# Side-chain replacements in a nanobody modelled against a DUF1801 domain-containing protein from Cutibacterium avidum

Target sequence: MSDLLNETLRTHPNLVLVWKWNMPMLTDHGSFIASWSASAKHLALAFEAATLDAFTERIIDEGYTRSKKMWQVRWDQPVPWPLIDDMLGHAIEAKKDCTTFWAR

Starting nanobody, numbered sequentially like the target: EVKLVESGGGLVQPGGSLRLSCAASGSTDILFIMGWYRQTPGKQRDLVADIAYGGYTYYGDSVKGRFTISRDNTKNTVYLQMNSLKPEDTAVYYCYGVTDYFRSYWGQGTQVTVSS

Here is the predicted structure of the unmutated complex.
């Protein structure tokens, strides 16, 4: 978990980690971008729906799973950093003028 | 599709109190977060307070100690108790909710006016 978070912040240094509602959240200008989570079966990176919808075909084509709320990587799969970086970049651009924590 | 309907706004004198309510209806989705932003003309929306399904709360600095947020999960309703109101609390107050899959919904807003 911490290695994944550190790599994300290395490649996207303007993201700020905040703790809200007992969860670690990556923000840009005070607006939500993504959150890492882990379970027994997979690693998840949660985005808002608009970002997940924009990348659903690519997530599936690259052999990963999308649930209703998150993109999922099983622990026996490689972490697809190019996909992660593209999704983060998309969310950052989409929310660059957003002044609320959640999308309006 | 979730719909959010605010109530409880109005005119109140400084030092007074109001209680806002916001009821969610429509989908059966769980609202992970419910809360309030406020907006004055010509300014951006500011966080007032929000509350997670599990009870974690957050307050904007300007309202801490004066406002209390709570929710009734059985009614899908969030409440904002506003005490010791000041003229600078005058704003349109917007209810918002976020599902556990991070889709946000916003109400139409209710006016609160604090004036002599």
């Amino acid at each position: 978990m911490s290695d994944l978070l550190n790599e994300t912040l290395r490649t996207h240094p303007n993201l700020v980690l905040v703790w809200k509602w007992n969860m670690p959240m990556l923000t840009d200008h005070g607006s939500f971008i993504a959150s890492w989570s882990a379970s027994a079966k997979h690693l998840a990176l949660a985005f808002e729906a608009a970002t997940l919808d924009a990348f659903t075909e690519r997530i599936i084509d690259e052999g990963y799973t999308r649930s209703k709320k998150m993109w999922q990587v099983r622990w026996d799969q490689p972490v697809p950093w190019p996909l992660i970086d593209d999704m983060l970049g998309h969310a950052i651009e989409a929310k660059k003028d957003c002044t609320t924590f959640w999308a309006r | 599709e979730v719909k959010l309907v605010e109530s409880g706004g109005g005119l109140v004198q400084p030092g007074g109190s109001l209680r806002l309510s916001c009821a969610a209806s429509g989908s059966t989705d769980i609202l992970f977060i419910m809360g309030w932003y406020r907006q004055t003309p010509g300014k951006q929306r500011d966080l007032v307070a929000d509350i997670a399904y599990g009870g974690y709360t957050y307050y904007g600095d300007s309202v801490k100690g004066r406002f209390t947020i709570s929710r009734d999960n059985t009614k899908n309703t969030v409440y904002l108790q506003m005490n010791s109101l000041k003229p600078e609390d005058t704003a349109v107050y917007y209810c918002y909710g976020v599902t556990d899959y991070f889709r946000s919904y916003w109400g139409q807003g209710t006016q609160v006016t604090v004036s002599s």

All structures and changes in binding described here came from computation, and none was measured.

## CDR1, CDR2 and the end of CDR3

I33→L/Y56→F was predicted to be a wash. Binder I33 in CDR1 had rested against target W21, and leucine reached both W21 and W102, while binder F32 also gained contact with W102. In CDR2, Y56 had lain against target W21 and N22, but phenylalanine kept only N22. The gain and loss may have offset each other, and the starting design remained the template, the best design so far.

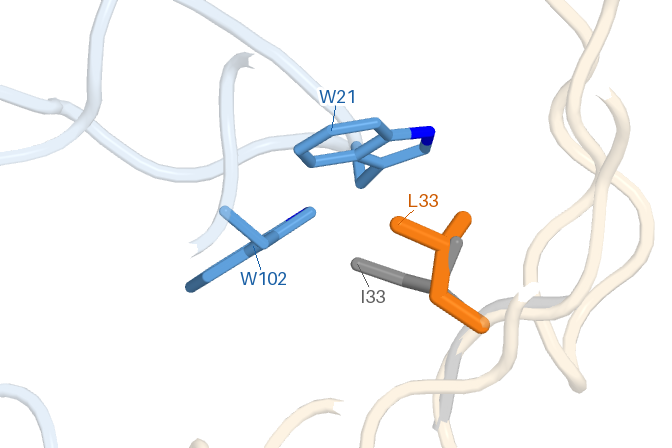
I33→L beside target W21 and W102, with the old side chain in gray, the new one in orange and target residues in blue. Each close-up shows one of several predicted models, with close polar atoms joined by dashes; some don't hold up in repeat predictions, and the text doesn't count them.

According to the structural model, Y58→W/R103→M decreased binding to the target. Binder Y58 in CDR2 had packed against target W21 and hydrogen-bonded to its backbone, whereas binder R103 in CDR3 only grazed A49. The mutant could not be placed reliably on the target and was dropped. Loss of the tyrosine hydroxyl was a plausible cause, although the two replacements were not separated.

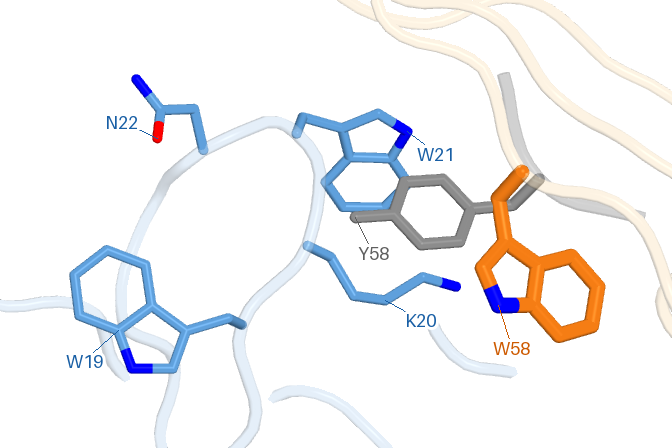
Y58→W with target W19, K20, W21 and N22.

The I33→V/S104→P mutant was built from the template and was predicted to be the stronger binder. Valine preserved the contact of position 33 with target W21. In CDR3, proline gave up the serine's hydrogen bond to the backbone of target A103 and instead packed against W102 and A103. Binder F32 gained contact with W102, and binder F102 formed a backbone-to-backbone hydrogen bond with target A49 while losing contact with E48. Proline restricts backbone motion and offers a nonpolar ring, so it may have steadied the loop against the tryptophan. Both replacements entered the template.

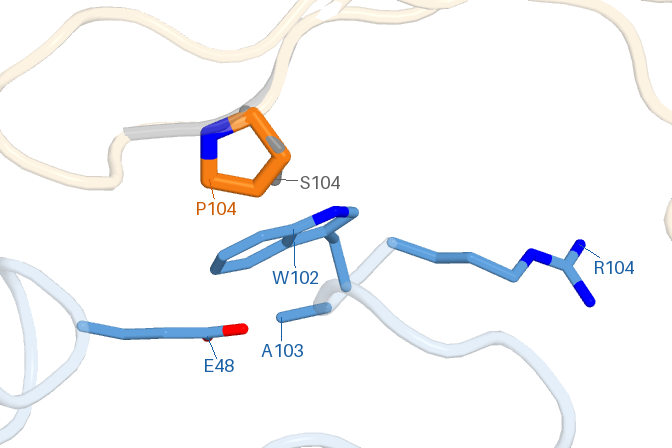
S104→P with target E48, W102, A103 and R104.

## CDR3 and the charged patch

Y101→R/R103→A was computed to be favorable for binding. Binder Y101 had leaned on target K68 and K69. Arginine kept the K68 contact and formed a salt bridge with target D53, although it also approached the like-charged R66. Alanine at binder position 103 barely reached target A49, against which the arginine had packed in this template. Binder D100 gained a salt bridge with K68, and binder F102 recovered its contact with E48. Better charge pairing probably outweighed the repulsion, and both replacements were carried forward.

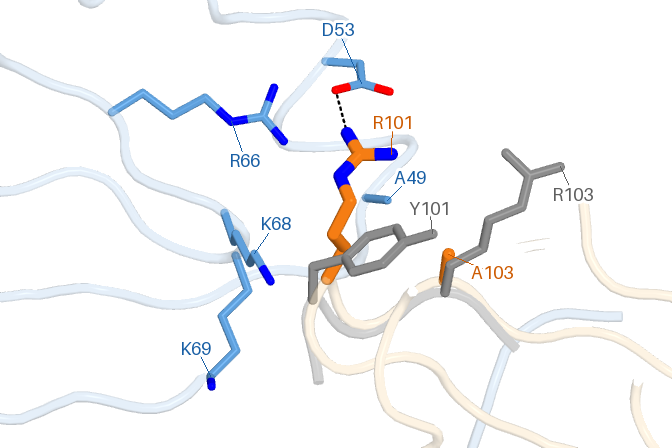
Y101→R/R103→A with target A49, D53, R66, K68 and K69.

Given Y56→W/D100→W, the binder was expected to bind the target worse. Tryptophan at position 56 touched the same target residues as tyrosine, W21 and N22. At position 100, it exchanged the aspartate's salt bridge with target K68 for a marginal contact with K69. The missing charge pair was the more evident explanation, and the template was kept.

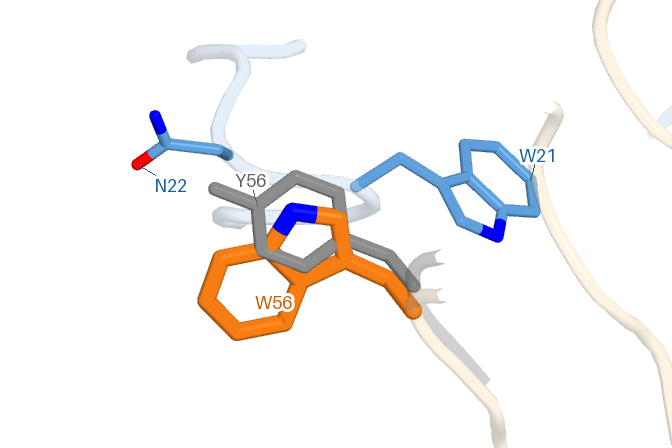
Y56→W with target W21 and N22.

## The aromatic surface around target W21 and W102

F102→I/P104→D was predicted to be a large setback. Binder F102 had nestled among target F32, A46, F47, E48, K69 and W102, with its backbone bonded to A49, and binder P104 had covered W102 and A103. The mutant gave no dependable pose and was rejected. Isoleucine may have filled the partly aromatic pocket poorly, and aspartate would have brought a charge to a nonpolar contact.

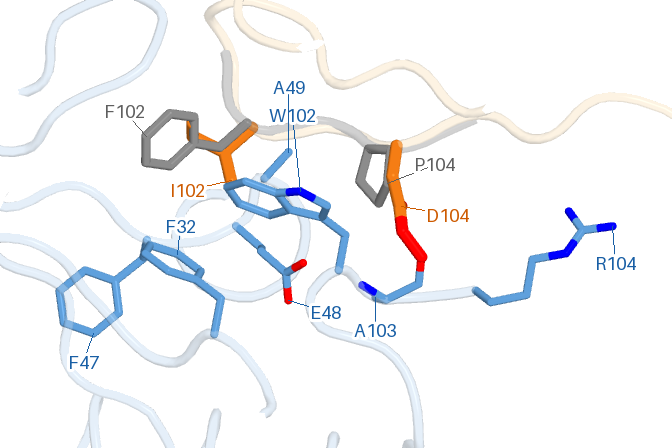
F102→I/P104→D with target F32, F47, E48, A49, W102, A103 and R104.

In the structural model, D50→Y/Y58→G sharply decreased binding. Both CDR2 residues had packed against target W21. Binder D50 also hydrogen-bonded to that residue, while Y58 bonded to its backbone and touched K20. No reliable pose emerged, and the template stood. Glycine removed the side chain at 58 entirely, and a bulky tyrosine at 50 may have crowded W21.

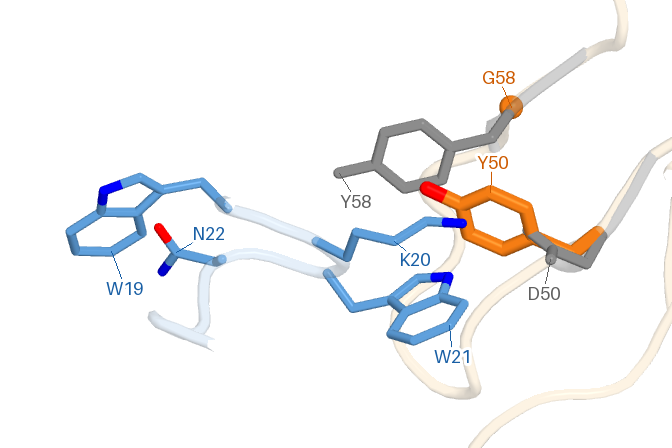
D50→Y/Y58→G laid onto the template's pose, with target W19, K20, W21 and N22.

The A52→W/Y96→L mutant, made from the same template, was predicted to be by far the weaker binder. Binder A52 in CDR2 had sat against target W21, and Y96 in CDR3 against target W102. The model did not settle on a trustworthy complex, and the mutant was discarded. Where a methyl group already reached W21, an indole ring probably lacked room, but the leucine's share of the loss was unknown.

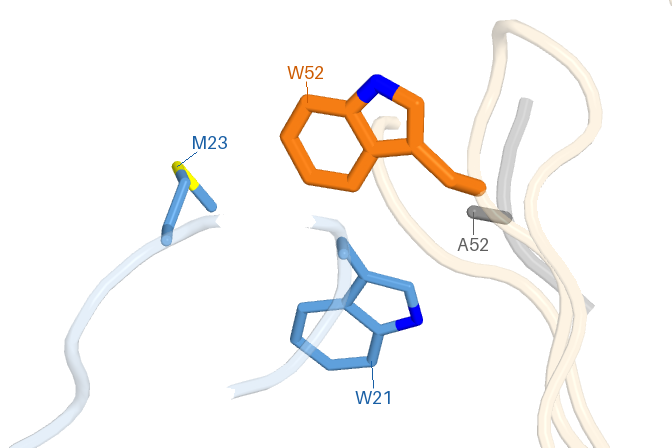
A52→W with target W21 and M23.

Y96→R/V98→I was computed to be strongly unfavorable for binding. Both of these CDR3 positions had packed against target W102, and the mutant had no convincing pose. Arginine may have been hard to accommodate at a nonpolar contact on a target surface that included R104, or the extra carbon of isoleucine may have crowded the tryptophan. Neither replacement was kept.

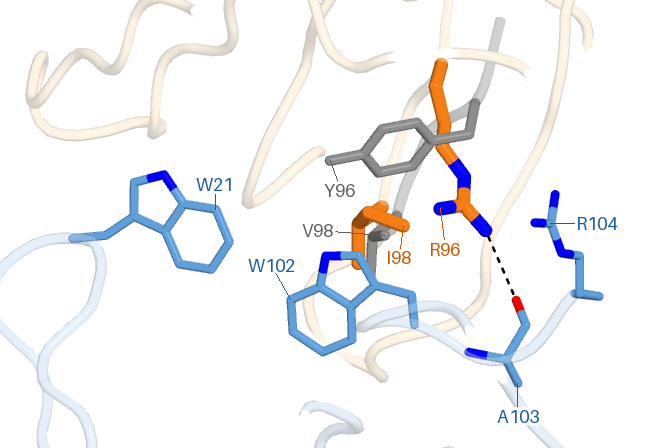
Y96→R/V98→I with target W21, W102, A103 and R104.

With F32→I/F102→I, the binder was expected to bind much worse. Binder F32 had spanned target W21, M23 and W102, and binder F102 had occupied the pocket lined by target F32, F47 and W102. The mutant could not be positioned with confidence and was set aside. Because isoleucine is also hydrophobic, the result suggested that the size and flat shape of at least one ring mattered.

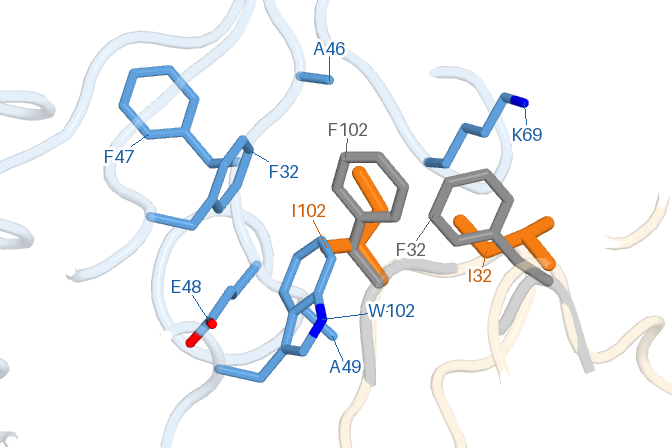
Binder F32→I/F102→I with target F32, A46, F47, E48, A49, K69 and W102.

Y56→I/Y96→I was predicted to be an improvement. Isoleucine at binder position 56 retained target W21 but no longer touched N22, and isoleucine at 96 met target W102 as tyrosine had. Binder F102 gained contact with target M25. However, binder D50 lost its packing and hydrogen bond with W21, and framework Y37 lost its hydrogen bond to the backbone of target F101. The contacts did not clearly explain the gain, though the smaller side chains may have let F102 settle further into its pocket. The mutant became the template.

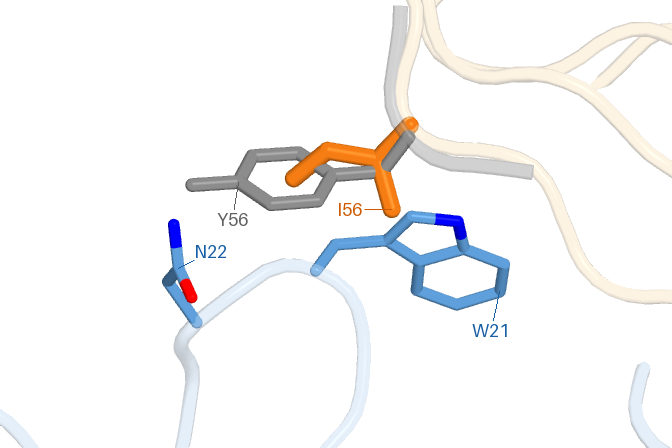
Y56→I with target W21 and N22.

According to the model, Y58→L/F102→L decreased binding. Leucine at binder position 58 still packed against target K20 and W21 but could not supply the tyrosine's hydrogen bond. Leucine at 102 kept much of the pocket and the backbone bond to target A49, losing M25 and A46 while gaining E48. Binder D50 recovered its contacts with W21, and binder R101 formed a backbone bond with A49. These gains apparently did not make up for the loss of the aromatic side chains, and the template was unchanged.

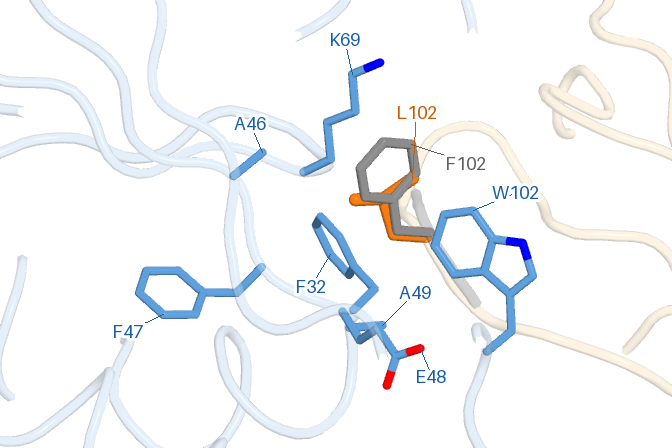
F102→L with target F32, A46, F47, E48, A49, K69 and W102.

Built from this template, the F32→R/I56→V mutant was predicted to be a much weaker binder. Binder F32 had lain across target W21, M23 and W102, and I56 had touched W21. No credible pose was obtained, and the mutant was dropped. A charged, flexible side chain on this hydrophobic patch seemed a likelier cause than the small trim at position 56.

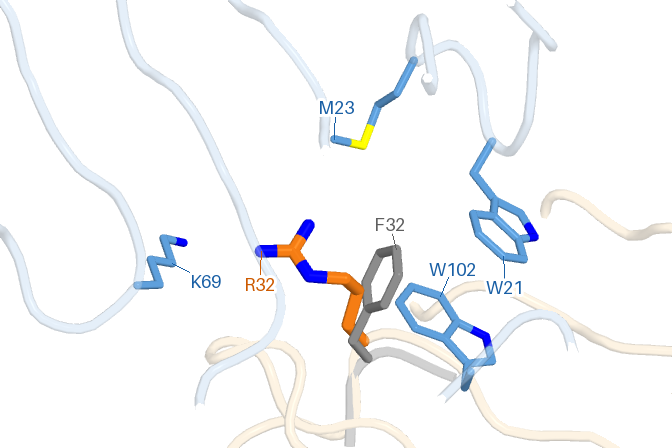
Binder F32→R with target W21, M23, K69 and W102.

## CDR3 and its CDR2 neighbours

I96→Y/T99→D was computed to be unfavorable for binding. The restored tyrosine packed against target W102, as isoleucine had, and neither residue at binder position 99 made a consistent target contact. Binder Y37 regained its bond to the backbone of target F101, and binder R101 gained packing and a backbone bond with A49, but binder F102 lost M25. This was consistent with isoleucine at 96 helping to seat F102, although an indirect effect of the aspartate could not be excluded. The template was retained.

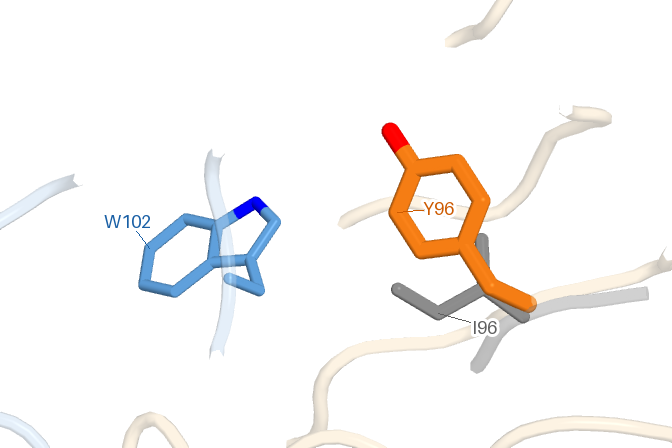
I96→Y with target W102.

When given Y58→E/R101→Y, the binder was expected to bind worse. Glutamate at 58 formed a salt bridge with target K20 but gave up the packing and hydrogen bond with W21. Tyrosine at 101 returned to target K68 and K69, escaping R66 but forfeiting the salt bridge with D53. Binder D100 lost its salt bridge with K68 and binder F102 lost M25 and K69, while D50 regained packing with W21. The new charge pair apparently could not offset these losses, and the mutant was not adopted.

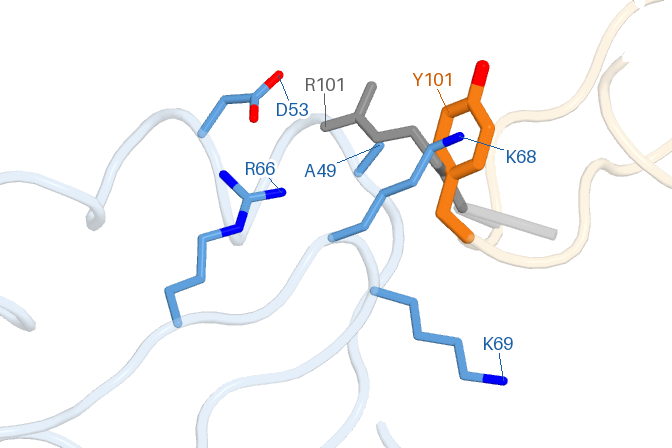
R101→Y with target A49, D53, R66, K68 and K69.

I56→S/F102→R was predicted to be a severe setback. Serine at binder position 56 still touched target W21. Arginine at 102, however, only skimmed target F47, E48, A49, M70 and W102, losing the phenylalanine's close packing and backbone bond. Binder Y58 also came away from W21, and D100 lost its salt bridge with K68. The largely nonpolar pocket probably could not accommodate the charge, with effects that spread across the interface. The template was kept.

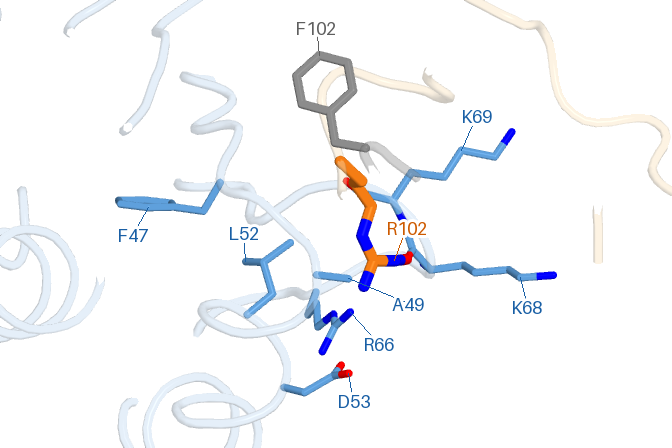
F102→R with target F47, A49, L52, D53, R66, K68 and K69.

## The whole interface

The best design carried I33→V/Y56→I/Y96→I/Y101→R/R103→A/S104→P. It was predicted to bind far better than the starting nanobody, with moderate confidence in the modelled interface.

Final sequence: EVKLVESGGGLVQPGGSLRLSCAASGSTDILFVMGWYRQTPGKQRDLVADIAYGGITYYGDSVKGRFTISRDNTKNTVYLQMNSLKPEDTAVYYCIGVTDRFAPYWGQGTQVTVSS

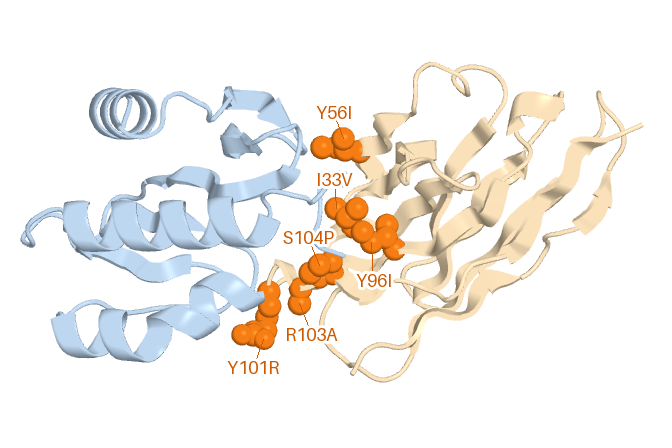
The final complex, with the target in pale blue, the binder in pale orange and side chains that differ from the start as orange spheres.

Because every mutant carried two replacements, preferences at single positions remained inferences. The predictions favored nonpolar cover for target W21 and W102. Binder F32 bridged the two tryptophans, V33, A52 and I56 met W21, and I96, V98 and P104 met W102. Binder Y58 added both a ring and a hydrogen bond to the W21 backbone, and F102 filled the pocket formed by target M25, F32, A46, F47 and W102. Framework Y37, Q44, R45 and W106 lay along target T99, T100, A103 and R104. At the charged patch, the predictions favored an acidic binder residue at 100 facing target K68 and an arginine at 101 facing target D53.

Every mutant that replaced binder F32, Y58 or F102 was predicted to bind worse. The models also argued against added bulk at binder position 52, against charge at 32, 96, 102 or 104, and against giving up the salt bridges at 100 and 101. Overall, they favored these three aromatic anchors, compact hydrophobic side chains around them and matched charges at the edge of the site.